Biochemist: The target is an MmcQ/YjbR family DNA-binding protein from Bacteroidota.

Target sequence: MNIEEFREYCLSIKGSEEQFSLQTKKILVFKVVSKVFAYLLIEPEDSIFKAYLKCDPERSVELRESYHGINPDKFVTLMWNWITLESDVPDELIKELIQHSADEVIKKLPKKKQEEYRLL

Starting minibinder: SEVERLRREIEEVALEYRRVIEEGEGEENDDVQESLAGLIQYLDQYRAIVSSGDVSEEKLREVRDKIESGLRELREALQ

This is the structural model for those sequences.
């Protein structure tokens, strides 16, 4: 999956909105219900495109062991992973992980907001 | 080295953020996480400039200033 395909799939998520990071125009941020579910590095220094996606910690450990293109985030929290695009990570898995990240974000919302999202 | 100093400072702020989440009743803060992601990107940019054979001191200073400014803002936000 290339960067354009990744971006398009993030935008296909129900209620998804994109914006540039407030810190830098080199990062695209994707949100649902005003909560971030994905970051996309669009101007990498080494021409290796990467994304951050949220995944539950237990599944994250298994994914990191199975794929060279999935690595822990060293700085933020245990739930976020680096996904290297155009790597050994299958396209169908990346699509699943994008949807999973959005689902993880939504399930942490207040129940009223979860219901509002469900009715979109 | 300057790269290692900047890396340690970013790591320290990230650890403090994690403590705030784990010890507080707070949720993940998207603004803080977005700022941390930006700092990590600028650190990688700084490292790439330092390791290149064509070092621009002006570009290096510019990137360092963005990192240090972002660190000040994050530290203040986590008070």

All structures and binding changes here are a computer model's predictions, not measurements.

What happens with leucine in place of the binder's Arg7, valine in place of Ser35 and alanine in place of Gly38?

Structural biologist: The mutant ranks better and becomes the template. In helix 1, Leu7 packs against target Phe75, which arginine only grazed. In helix 2, Val35 and Ala38 rest on target Gln23, although serine's hydrogen bond to it is lost. Added nonpolar contact may explain the gain, but the credit is shared.

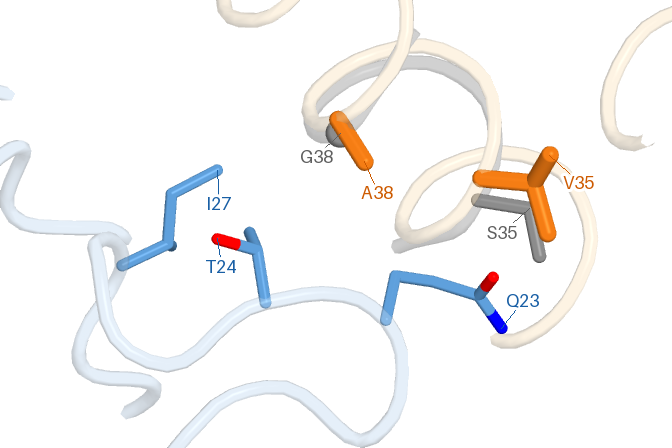
Alanine replaces Gly38 and valine replaces Ser35 near target Gln23, Thr24 and Ile27, with old side chains gray, new ones orange and target residues blue. Throughout, dashed lines are the polar contacts of just the one model drawn; the text follows the consensus of the predictions, so the two can differ.

Biochemist: And threonine in place of Arg18, phenylalanine in place of Asp30 and glutamate in place of Gln45?

Structural biologist: Predicted affinity decreases sharply, and no reliable pose emerges. Arg18 had hydrogen-bonded to the target's backbone at Asp73 and Lys74, while Asp30 bonded to target Lys35 and the Val36 backbone. Losing these polar anchors is a plausible cause.

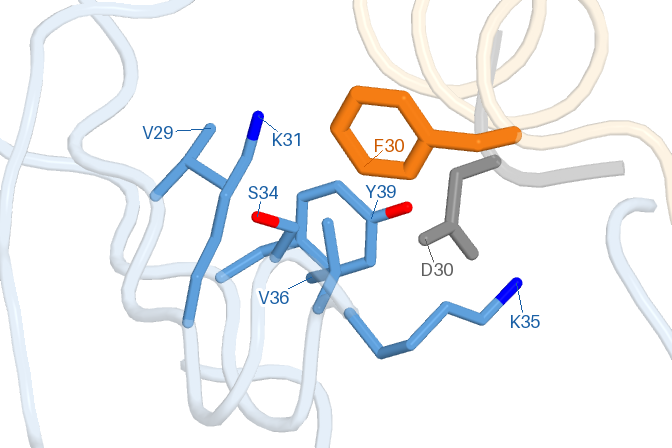
Phenylalanine replaces Asp30, overlaid on the template's pose near target Lys35 and Val36.

Biochemist: What about just glutamine in place of Glu28?

Structural biologist: It scores far below the template, with no trustworthy placement. From the binder's loop, Glu28 forms a salt bridge with target Lys54 and hydrogen bonds with target Thr77 and Trp80. Glutamine is similar in size but neutral, so the charge appears essential.

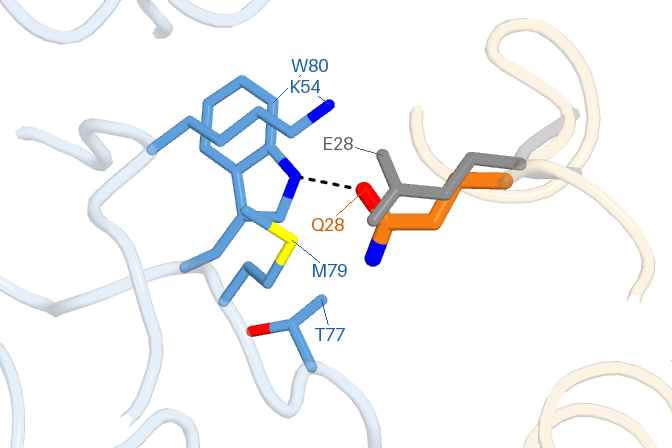
Glutamine replaces Glu28 near target Lys54, Thr77 and Trp80.

Biochemist: Lysine in place of Glu28, valine in place of Ala38 and histidine in place of Gln41?

Structural biologist: That is predicted to be strongly deleterious, and the pose is again uncertain. Ala38 had touched target Gln23, and Gln41 target Lys26. Reversing the charge facing target Lys54 could suffice, so we learn little about the other mutations.

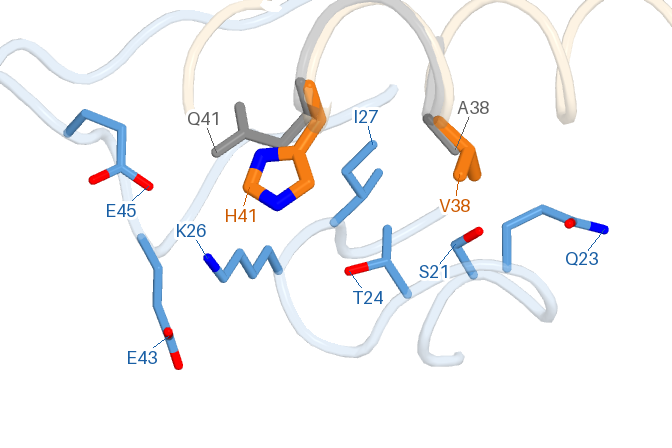
Histidine replaces Gln41 and valine replaces Ala38, overlaid on the template's pose near target Gln23 and Lys26.

Biochemist: How does isoleucine in place of Ala37 fare?

Structural biologist: It is predicted to strengthen binding, and we carry it forward. Alanine hardly reached target Ile27 and Tyr52, whereas isoleucine packs against Tyr39 and Tyr52 on the target's strands. The larger side chain probably fills spare hydrophobic space.

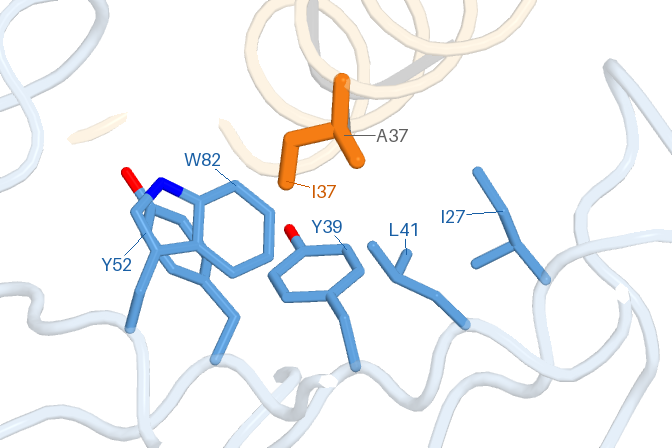
Isoleucine replaces Ala37 near target Ile27, Tyr39 and Tyr52.

Biochemist: Take lysine in place of Arg18, lysine in place of Glu28 and aspartate in place of Glu73.

Structural biologist: The mutant ranks far worse. Lys18 keeps the hydrogen bond to target Lys74's backbone but leaves target Val76, and position 73 had little contact to lose. Lys28 forfeits all of glutamate's interactions, making it the likeliest cause.

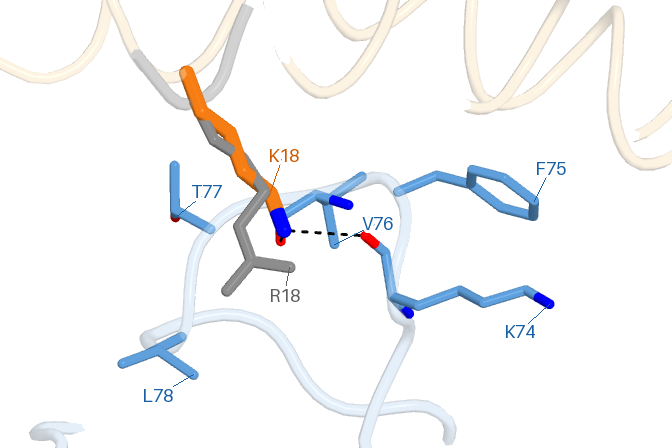
Lysine replaces Arg18 near target Lys74 and Val76.

Biochemist: Aspartate in place of Glu34, alanine in place of Val35 and arginine in place of Ile37?

Structural biologist: Predicted affinity decreases. The shorter Asp34 loses hydrogen bonds to target Ser21 and the Leu22 backbone, and Ala35 scarcely reaches target Gln23. Arg37 keeps the tyrosine contacts and adds a salt bridge to target Asp73, apparently too little to compensate.

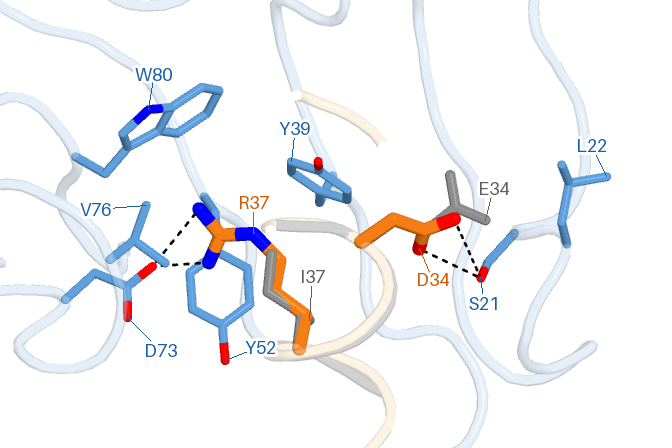
Arginine replaces Ile37 and aspartate replaces Glu34 near target Ser21, Tyr39, Tyr52 and Asp73.

Biochemist: What of glutamine in place of Arg18, proline in place of Gln33 and alanine in place of Val35?

Structural biologist: These score below the template. Gln18 trades the backbone hydrogen bond for contact with target Leu78, and Ala35 withdraws from target Gln23. Pro33 still touches target Val76 but may distort helix 2, and the binder's Glu28 loses its hydrogen bonds.

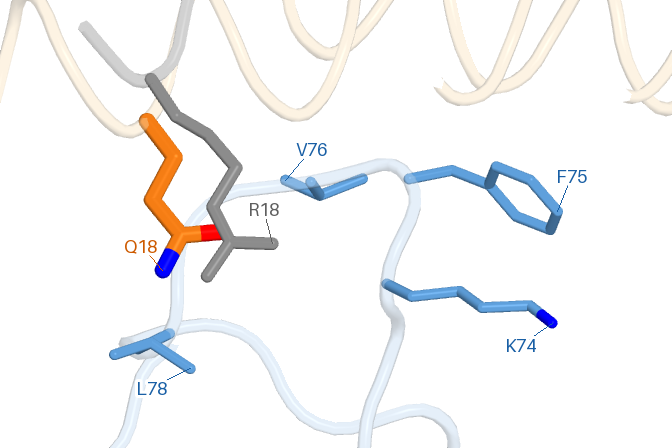
Glutamine replaces Arg18 near target Lys74, Val76 and Leu78.

Biochemist: Phenylalanine in place of both Ile10 and Tyr17, with histidine in place of Arg18?

Structural biologist: The combination is predicted to weaken binding. Phe10 still meets target Phe75, but the binder's Ile40 loses that contact, and Phe17 has no stable partner. His18 shifts to target Thr77 and Leu78, giving up the backbone hydrogen bond, which may contribute.

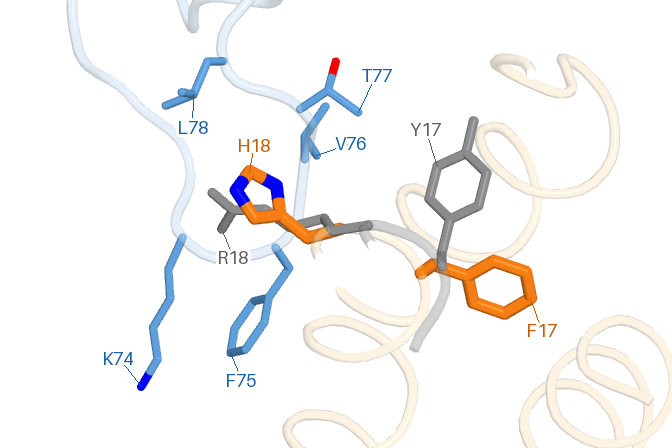
Histidine replaces Arg18 and phenylalanine replaces Tyr17 along the target loop from Lys74 to Leu78.

Biochemist: Glutamine in place of Glu11, isoleucine in place of Arg18 and glycine in place of Ala48?

Structural biologist: This mutant ranks worse. Gln11 stays on target Phe75, and Ile18 stays on target Val76, but its side chain cannot hydrogen-bond. Gly48 loses contact with target Glu45 and may loosen the helix.

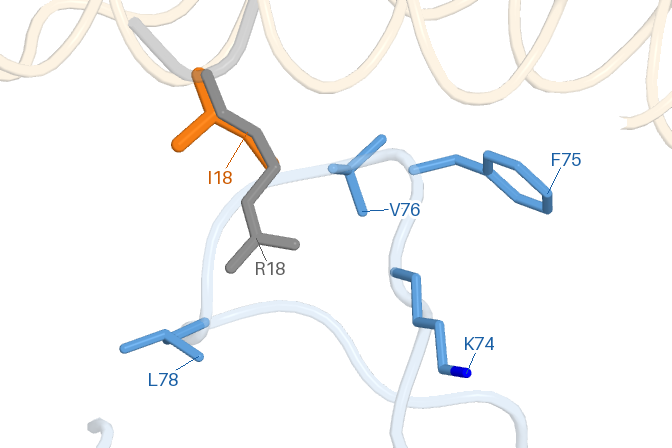
Isoleucine replaces Arg18 near target Lys74 and Val76.

Biochemist: Suppose we put glutamate in place of both Tyr42 and Gln45, and serine in place of Glu73.

Structural biologist: Predicted affinity increases, making this the template. Tyr42 bonded to target Gln23's backbone, while Glu42 bonds to and packs against that residue. The binder's position 45, formerly against target Glu45, now forms a salt bridge with target Lys26. Ser73 makes no lasting contact. Charge pairing probably helps, though no mutation is isolated.

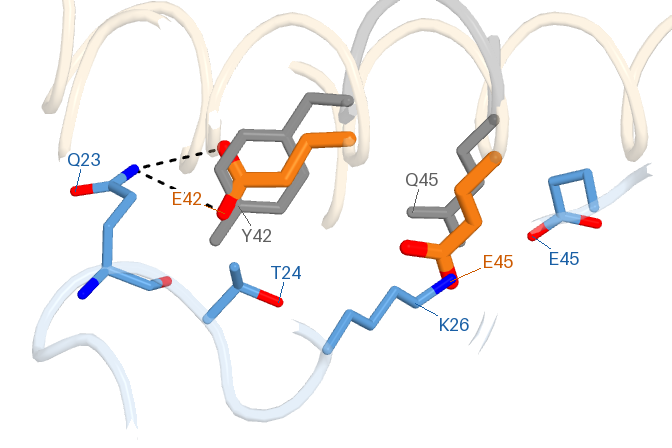
Glutamates replace Tyr42 and Gln45 near target Gln23, Lys26 and Glu45.

Biochemist: And asparagine in place of Gly70?

Structural biologist: It is predicted to be deleterious. Either residue in helix 3 only brushes target Gln23, so the local contacts don't explain it. Elsewhere, the binder's Asp30, Glu34 and Ala38 lose contacts while helix 1 gains some, suggesting a shifted fit.

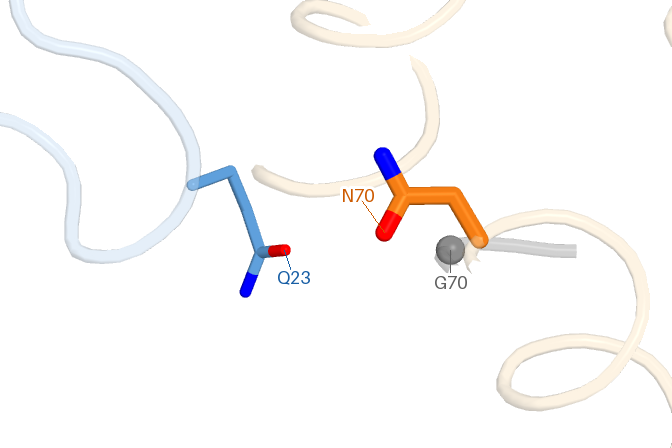
Asparagine replaces Gly70 near target Gln23.

Biochemist: Serine in place of Leu39?

Structural biologist: That scores below the template. Leucine hardly touched target Gln23, and serine has no steady partner, yet the binder's Glu11 loses its salt bridge to target Lys74. Leucine may support the binder's own fold.

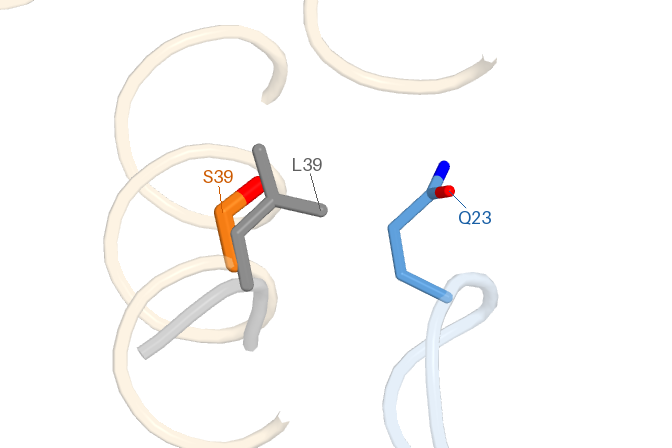
Serine replaces Leu39 near target Gln23.

Biochemist: Asparagine in place of Val35, methionine in place of Ile40 and isoleucine in place of Gln41?

Structural biologist: Together they are predicted to weaken binding. Asn35 packs on target Gln23, Met40 retains target Phe75, and Ile41 adds target Lys26 to its Ile27 and Leu41 contacts. The cost may lie elsewhere: helix 1 loses contact with target Thr77, and the Glu45 residues of binder and target come close enough to repel.

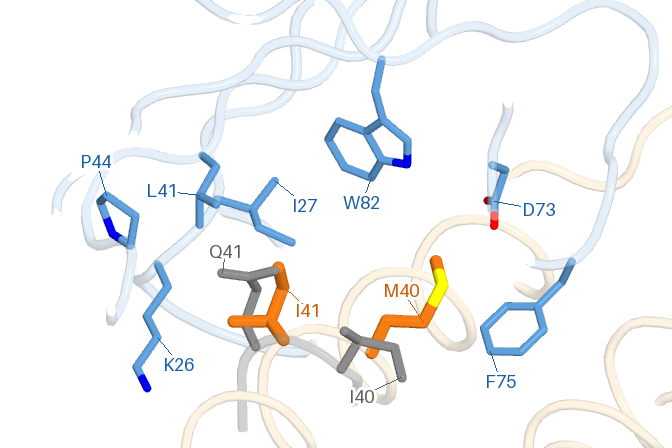
Isoleucine replaces Gln41 and methionine replaces Ile40 near target Lys26, Ile27, Leu41 and Phe75.

Biochemist: Threonine in place of Asp30, isoleucine in place of Leu36 and tryptophan in place of Glu45?

Structural biologist: Predicted affinity decreases greatly. Thr30 still touches target Val36 but loses aspartate's hydrogen bonds and its salt bridge to target Lys35. Ile36, like leucine, only grazes the target. Trp45 packs against target Lys26, whose salt bridge passes to the binder's Glu42, so I suspect position 30 most.

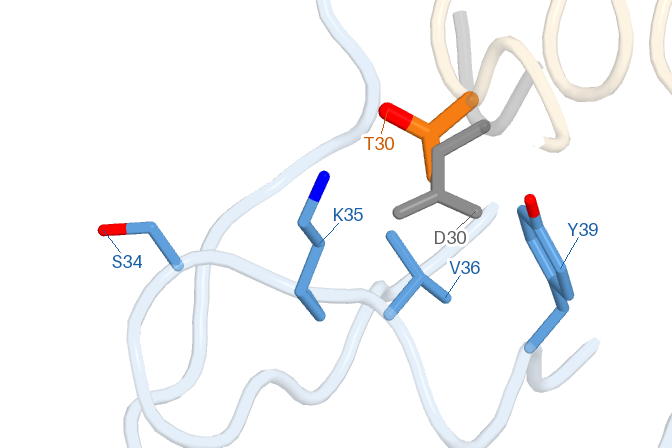
Threonine replaces Asp30 near target Lys35, Val36 and Tyr39.

Biochemist: Leucine in place of Tyr17, aspartate in place of Glu22 and isoleucine in place of Glu34?

Structural biologist: The mutant ranks far worse. Leu17 lets go of target Thr77, and Asp22 loses a faint contact with target Leu78. Ile34 keeps target Val29 and Tyr39 but cannot bond to target Ser21 or the Leu22 backbone, so packing alone seems insufficient there.

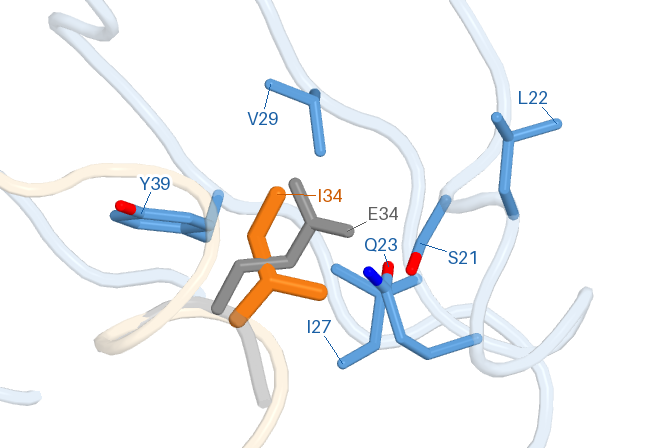
Isoleucine replaces Glu34 near target Ser21, Leu22, Val29 and Tyr39.

Biochemist: Phenylalanine in place of Ala14, lysine in place of Glu28 and glutamate in place of Asp30?

Structural biologist: This is predicted to be strongly deleterious, with no dependable pose. Phe14 might crowd target Phe75, where alanine fitted, and Glu30 might overreach aspartate's partners. Losing Glu28's pairing with target Lys54 could be enough by itself.

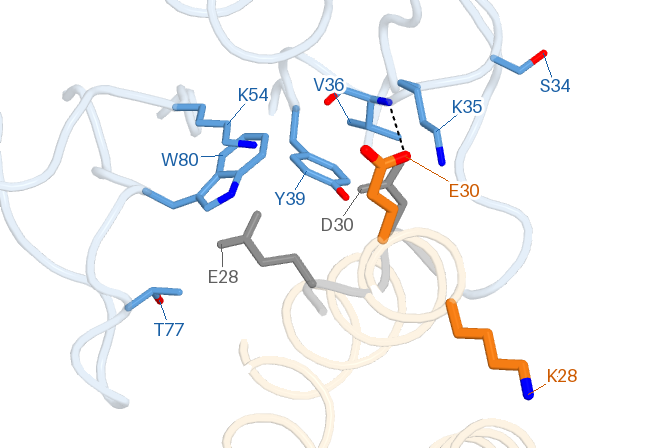
Glutamate replaces Asp30 and lysine replaces Glu28 near target Lys35, Val36, Lys54 and Trp80.

Biochemist: Which design comes out best?

Structural biologist: The one carrying Leu7, Val35, Ile37, Ala38, Glu42, Glu45 and Ser73. It ranks far better than the start, with a confidently predicted interface.

Its sequence: SEVERLLREIEEVALEYRRVIEEGEGEENDDVQEVLIALIQELDEYRAIVSSGDVSEEKLREVRDKIESGLRSLREALQ

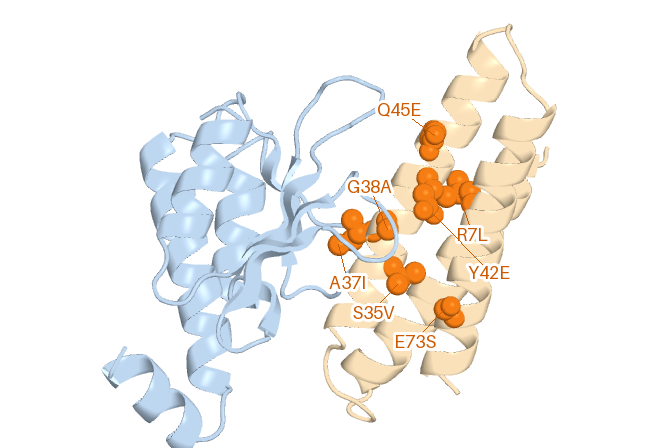
The final complex shows the target in pale blue, the binder in pale orange and side chains that differ from the start as orange spheres.

Biochemist: So what does this target want from a binder?

Structural biologist: The predictions favor acidic anchors around a hydrophobic center. The clearest anchor is Glu28, facing target Lys54. Evidence from combined mutations also supports Asp30 at target Lys35, Glu34 at target Ser21, Glu42 at target Gln23, Glu45 at target Lys26, and Arg18 bonding to the backbone of the target's Lys74–Val76 loop.

In the center, they favor a sizable nonpolar residue, Ile37, against target Tyr39 and Tyr52, while Ile10, Ala14 and Ile40 cover target Phe75. They argue against neutralizing or reversing Glu28, removing the hydrogen bonding of Asp30 or Glu34, and putting polar side chains at Leu39 or Gly70, even though those positions have little contact with the target.